A binder for Stringent starvation protein B faced a mixed chemical problem at this site. Hydrophobic side chains on the target's strands lay among aromatic, polar and charged groups on its loops and helices, so a helical minibinder had to bury greasy surface without stranding polar atoms away from water. All structures and binding outcomes described here were computed, not measured.

Target sequence: MARGIDYGGMMHRAMQRLIAEVLETVAEEGLPGEHHFFITFDTRDSDVEMADWLRERYPEEMTIVIQHWFENLSVTPEGFHITLNFGNSPEPLYIPFDALRTFVDPSVEFGLRFENHEEDEDEPEAEEDEPQEPGEDGPKGSAEVVSLDKWRK

Starting 69-residue binder: SAELRRYYEEDKRDYEFYKRMLEEVDEEDLSDEERESKRRLLRGFADALQFAMDGLISKIREEAEAANQ

The first mutant changed binder Tyr7 to Trp and Glu33 to Arg. Tyr7, on helix 1, had rested against the target's His68 and Trp69, while Glu33, on helix 2, had no steady partner. Predicted affinity rose, and this became the current lead. Trp7 packed against His68 alone, and Arg33 stayed clear of the target. The larger ring may have covered the histidine better, but the contacts did not reveal which mutation helped.

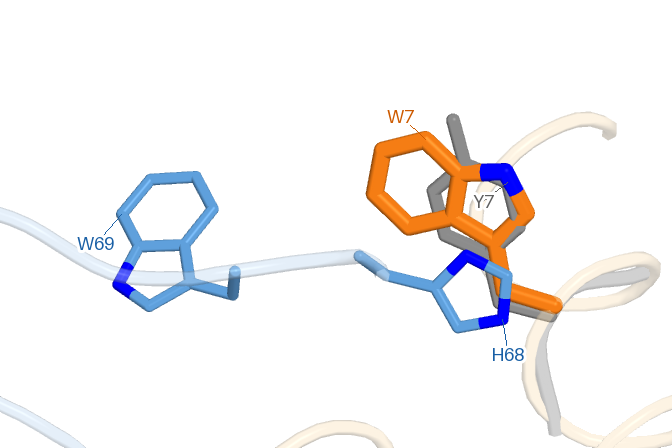
Binder Tyr7 to Trp beside target His68 and Trp69, with the old side chain gray, the new one orange and target residues blue. The close-ups each come from a single predicted structure, whose polar contacts are dashed; the description keeps to bonds found in a majority of the models.

Binder Leu42, which lay against target Trp151 from helix 2, was changed to Phe. Predicted binding was unchanged. Phe42 met the same tryptophan, while binder Phe17 lost touch with target Lys153. An aromatic ring apparently offered no net advantage over leucine.

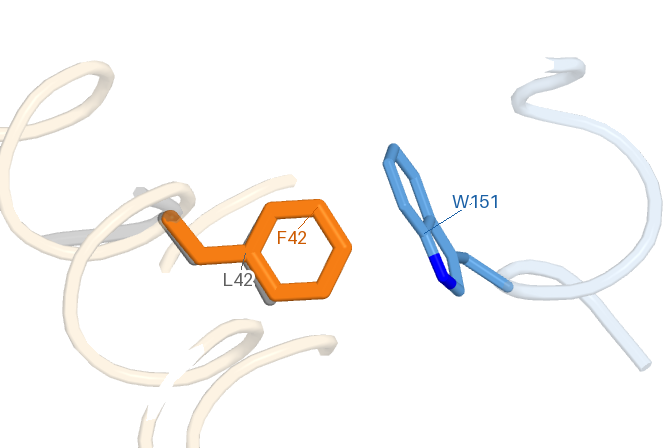
Binder Leu42 to Phe, with target Trp151.

Leu49 to Glu altered a helix 2 residue that packed against the target's Phe38. The mutation was predicted to destabilize the complex. Glu49 still reached Phe38, and binder Glu10 gained a hydrogen bond to target His68, but binder Lys59 left target Trp69. A carboxylate beside a phenyl ring probably gave up hydration with little in return.

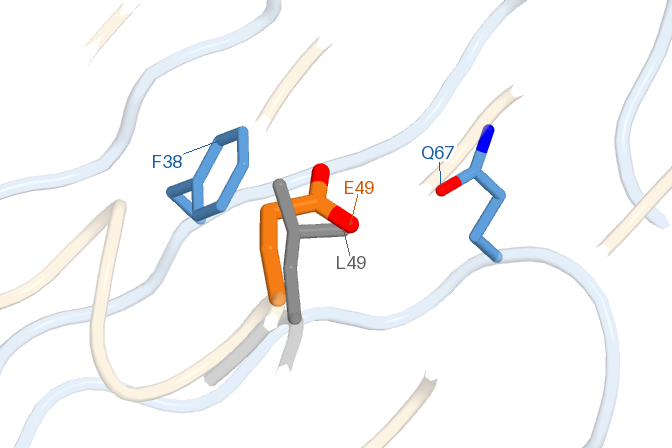
Binder Leu49 to Glu, with target Phe38 and Gln67.

The next mutant combined Phe45 to Met with Phe51 to Tyr, both on helix 2. Phe45 had contacted the target's Phe38, Val104 and Trp151. Phe51 had sat among target Trp53, Arg57, Tyr58 and Phe86, with its backbone hydrogen-bonded to that of Gly87. The pair was predicted to be tolerated, leaving the current lead in place. Met45 lost Val104, and Tyr51 gave up Trp53 and the backbone bond while gaining a hydrogen bond to Arg57. Gains and losses may have cancelled.

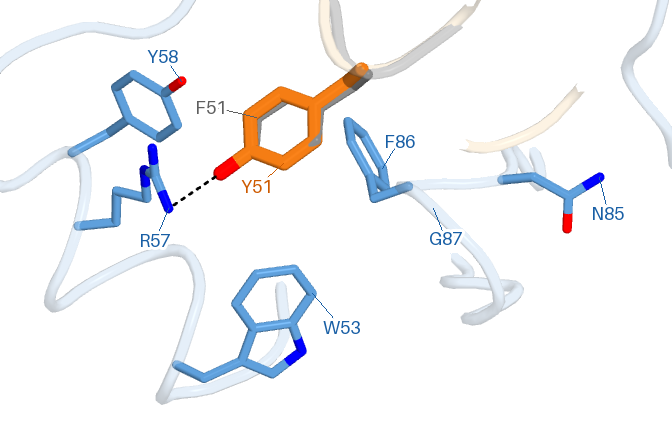
Binder Phe51 to Tyr, with target Trp53, Arg57, Tyr58, Asn85, Phe86 and Gly87.

On helix 1, Phe17 to Tyr was paired with Tyr18 to Phe. Phe17 had leaned on the target's Trp151 and Lys153, and Tyr18 on its Phe38. Predicted affinity fell. Phe18 kept its partner, but Tyr17 shifted to target Arg152 and hydrogen-bonded to its backbone, while binder Leu42 lost Trp151. Poorer coverage of that tryptophan was a plausible cause, though neither mutation was tested alone.

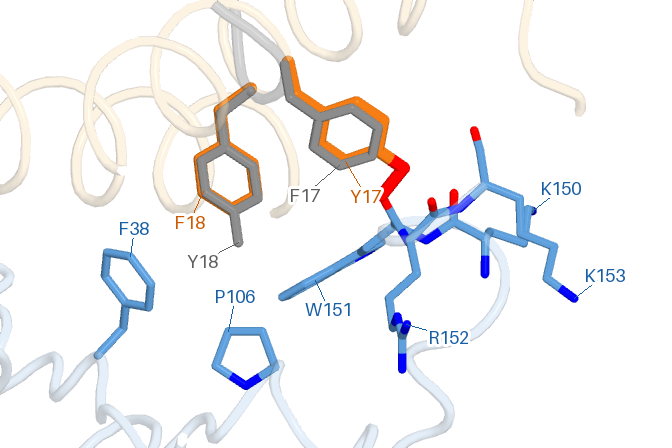
Binder Phe17 to Tyr and Tyr18 to Phe, with target Phe38, Pro106, Lys150, Trp151, Arg152 and Lys153.

Asp14 to Ser and Asp54 to Asn replaced two binder acids. Asp14, on helix 1, had formed a salt bridge with target Lys153, and Asp54, on helix 2, had grazed target Gly87. Predicted binding stayed about level. Ser14 found no steady partner, Asn54 remained marginal, and binder Phe51 lost its backbone bond to Gly87. The salt bridge seemed dispensable, as ion pairs exposed to water often are.

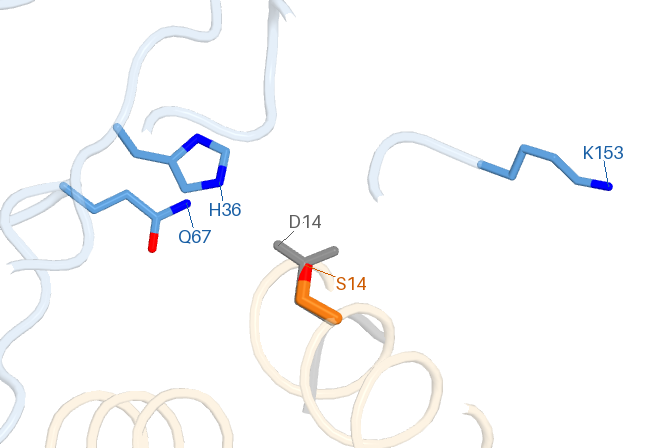
Binder Asp14 to Ser, with target His36, Gln67 and Lys153.

Phe17 to Asn and Phe45 to Leu came next. Both binder rings had touched target Trp151, with Phe17 also reaching Lys153 and Phe45 reaching Phe38 and Val104. Together the mutations were predicted to impair binding. Asn17 only brushed Trp151, and Leu45 no longer met Val104. Less nonpolar surface was probably buried, although the cost could not be divided between the positions.

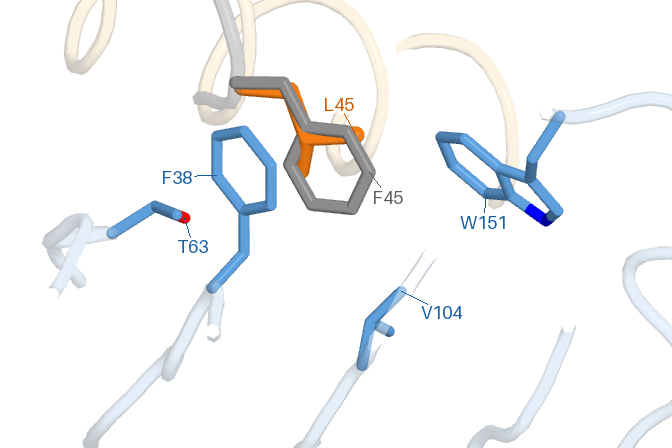
Binder Phe45 to Leu, with target Phe38, Thr63, Val104 and Trp151.

Binder Ala48, on helix 2, faced the target's strand residues Phe38, Thr63, Ile64 and Val65, and was changed to Phe. Predicted affinity fell sharply. The ring reached target Leu84 and Phe86 but lost Phe38. It was probably too bulky to let the helix sit properly against the strands, so the new contacts did not mean a better fit.

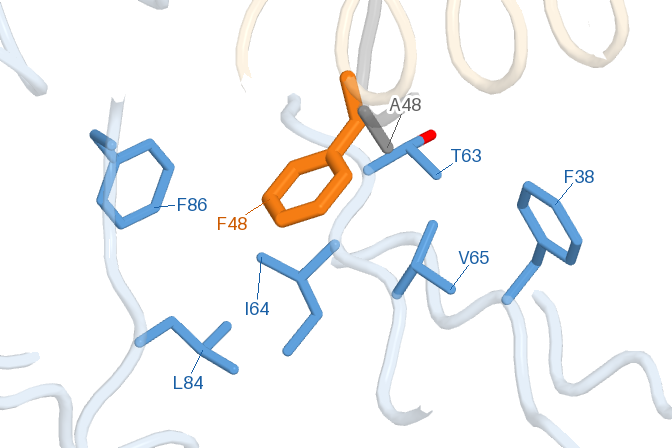
Binder Ala48 to Phe, with target Phe38, Thr63, Ile64, Val65, Leu84 and Phe86.

Ala48 to Leu, facing the same strands, was then combined with Lys59 to Leu, a helix 2 position that had rested on target Trp69. This mutant was predicted to be severely damaging. The modelled complex was too uncertain for contacts to be assigned. Crowding at position 48 would fit the phenylalanine result, but Leu59 could also have contributed.

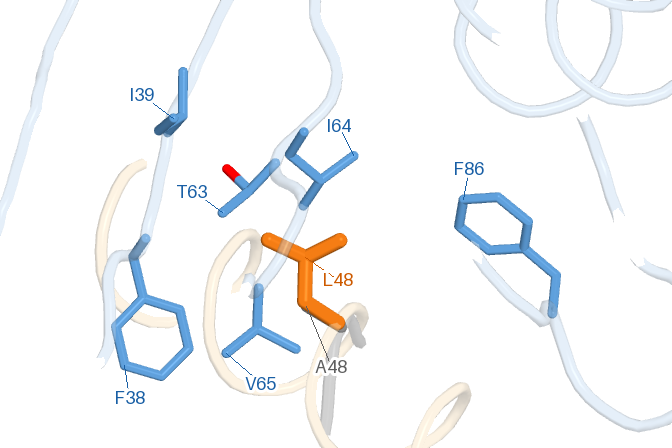
Binder Ala48 to Leu, laid onto the earlier design's pose, with target Phe38, Ile39, Thr63, Ile64, Val65 and Phe86.

Binder Lys59, the neighbor of target Trp69, was next changed to Met on its own. The mutation was predicted to stabilize the complex and was carried into the current lead. Met59 kept Trp69 and also reached target Asn85. Methionine is long and flexible like lysine but uncharged, which probably let it lie against the indole ring at a lower cost in lost hydration.

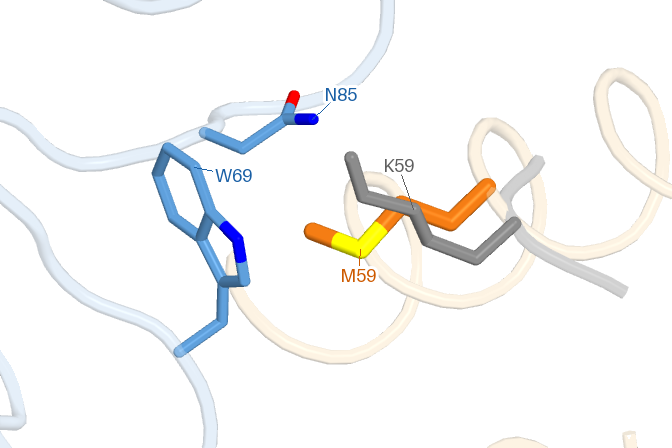
Binder Lys59 to Met, with target Trp69 and Asn85.

Phe51 to Met was tried with Asp54 to Asn. Phe51 had packed against the target's Trp53, Arg57, Tyr58 and Phe86, while Asp54 had skimmed its Phe86 and Gly87. Predicted binding was improved, and both mutations joined the current lead. The new residues kept the same partners, and binder Asp47 gained packing and a hydrogen bond with target Tyr58. A flexible methionine may have let the helix settle more comfortably, though removing the charge at position 54 may also have mattered.

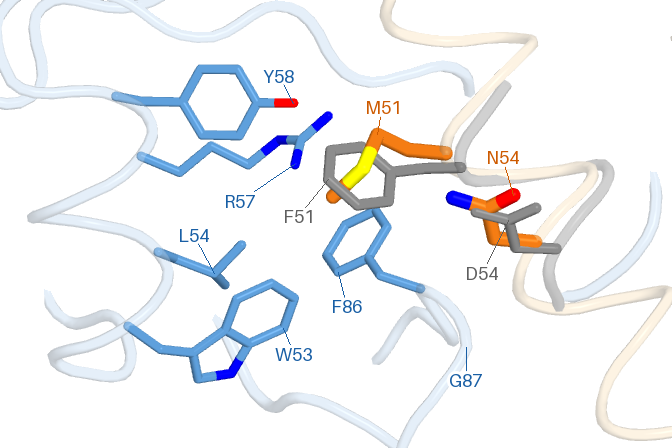
Binder Phe51 to Met and Asp54 to Asn, with target Trp53, Leu54, Arg57, Tyr58, Phe86 and Gly87.

Asp29 to Thr, in the binder's loop, accompanied Ala52 to Gly on helix 2. Asp29 had no lasting target contact, and Ala52 only lightly touched target Val65 and Asn85. Predicted affinity hardly moved. Thr29 remained unengaged and Gly52 merely grazed Asn85, suggesting that neither position bore much load.

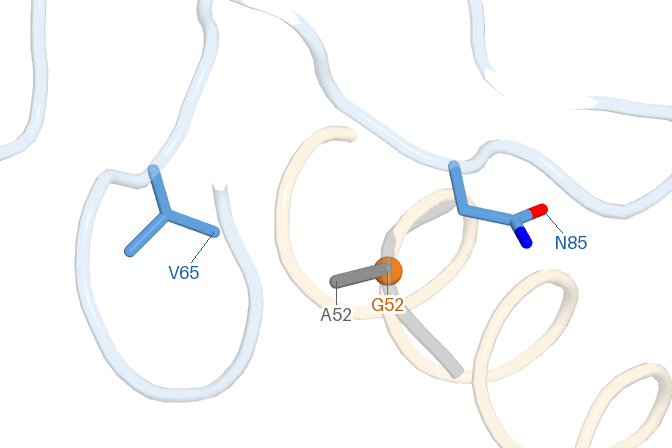
Binder Ala52 to Gly, with target Val65 and Asn85.

Another mutant joined Met21 to Val with Phe45 to Gly. Met21, on helix 1, had packed on target Trp151, and Phe45 had spanned Phe38, Val104 and Trp151. Predicted binding was reduced. Both replacements made only glancing contacts, and binder Lys38 also lost Trp151, although binder Tyr18 now reached it. Shortening both side chains probably left a gap in the hydrophobic packing, and glycine may have weakened the helix.

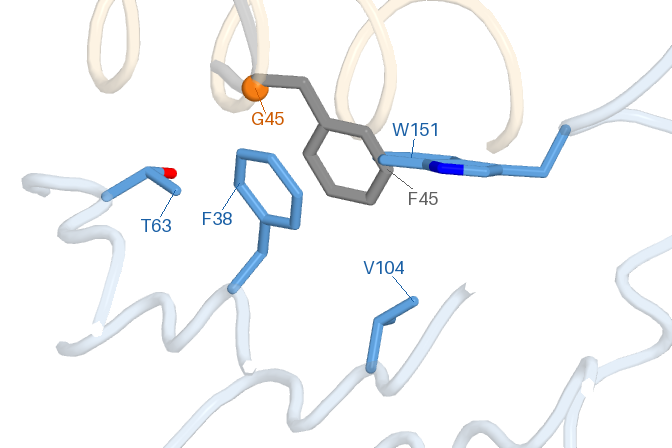
Binder Phe45 to Gly, with target Phe38, Thr63, Val104 and Trp151.

Binder Glu10, on helix 1, hydrogen-bonded to target His68 in the current lead and was changed to Asp. The mutation was predicted to be tolerated, without benefit. Asp10 bonded to both Gln67 and His68 and packed against the histidine. Either acid seemed to suit this polar loop, perhaps because extra hydrogen bonds largely replaced bonds to water.

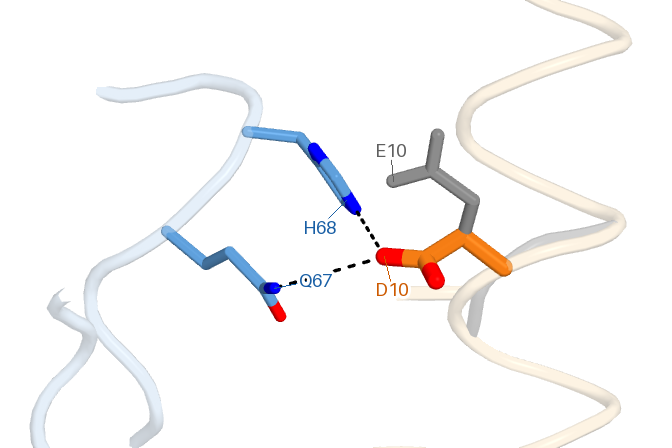
Binder Glu10 to Asp, with target Gln67 and His68.

Arg40 to Tyr and Ala52 to Thr both fell on helix 2. Arg40 had formed a salt bridge with target Glu61 while lying near the like-charged Arg101, and Ala52 had brushed target Val65 and Asn85. There was no clear change in predicted binding. Tyr40 packed against and hydrogen-bonded to Glu61, and Thr52 stayed peripheral. Relief from repulsion may have offset the lost salt bridge.

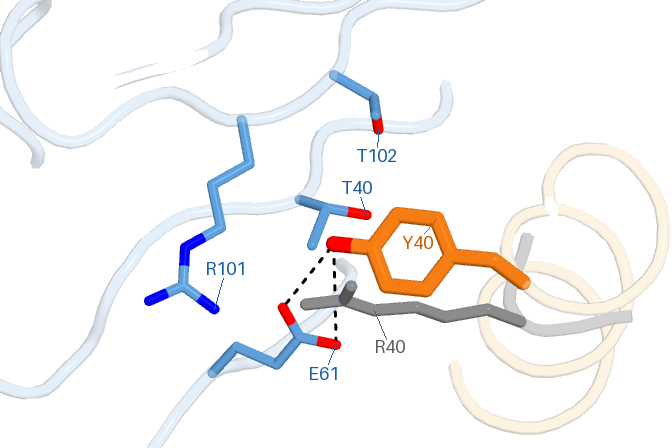
Binder Arg40 to Tyr, with target Thr40, Glu61, Arg101 and Thr102.

Glu28 to Asp shortened a binder loop residue that had no steady hold on the target. Predicted affinity remained about the same. Asp28 was equally detached and kept the charge, so the interface probably registered little difference.

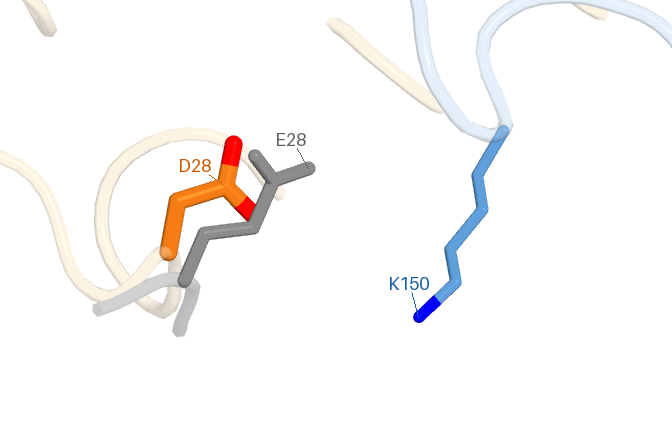
Binder Glu28 to Asp, with target Lys150.

Leu41 to Tyr was combined with Ala48 to Met. On helix 2, Leu41 had contacted the target's Thr102 and Trp151, and Ala48 its Phe38, Thr63, Ile64 and Val65. The pair was predicted to destabilize the complex greatly, and no reliable binding arrangement emerged. Even a flexible side chain may have been too large at position 48, although Tyr41 could have shared the blame.

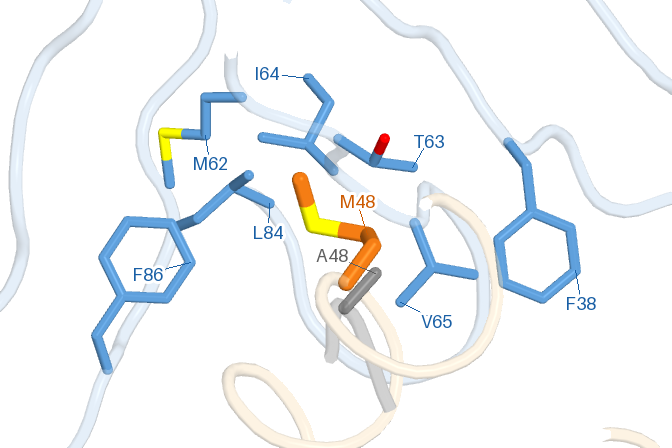
Binder Ala48 to Met, laid onto the earlier design's pose, with target Phe38, Met62, Thr63, Ile64, Val65, Leu84 and Phe86.

Glu10 to Asp returned alongside Ala48 to Gly. Glu10 had bonded to target His68, and Ala48 had nestled against the target's strands. Predicted binding was essentially unchanged, and the current lead stood. Asp10 again engaged Gln67 and His68, Gly48 only skimmed Thr63 and Val65, and binder Leu49 gained contact with Val65. Since Asp10 alone had been neutral, position 48 appeared to accept losing its methyl group far more readily than gaining bulk.

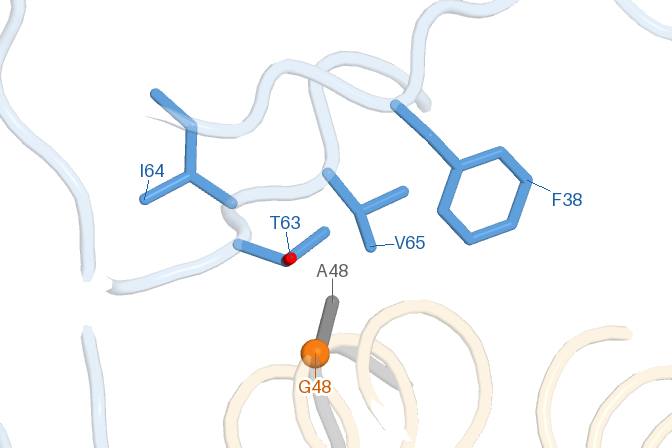
Binder Ala48 to Gly, with target Phe38, Thr63, Ile64 and Val65.

The best design overall carried Tyr7 to Trp, Glu33 to Arg, Phe51 to Met, Asp54 to Asn and Lys59 to Met. Its predicted binding was greatly improved over the start, and its interface was modelled with confidence.

Final binder sequence: SAELRRWYEEDKRDYEFYKRMLEEVDEEDLSDRERESKRRLLRGFADALQMAMNGLISMIREEAEAANQ

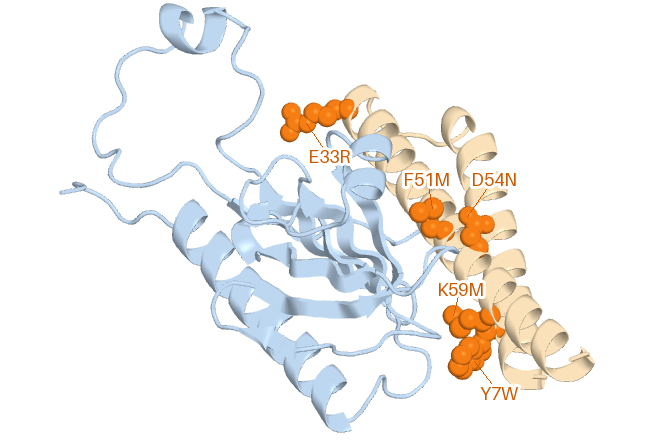
The whole final complex, with the target pale blue, the binder pale orange and side chains that differ from the start shown as orange spheres.

For this target, the predictions favored a small residue, Ala or Gly, at binder position 48 against the strands, flanked by a sizeable hydrophobic side chain at 45 and a nonpolar one at 49 to cover target Phe38. They favored keeping Phe17, Met21, Leu41 and Leu42 around the target's Trp151 and Lys153. Methionine was preferred at 59 beside target Trp69, and, together with Asn54, at 51 among target Trp53, Arg57, Tyr58 and Phe86. Trp7, introduced with Arg33, and either acid at 10 suited target His68. The changes to avoid were added bulk at 48, a carboxylate at 49 and thinner packing around target Phe38 and Trp151. Extra hydrogen bonds at the rim did not by themselves raise predicted affinity.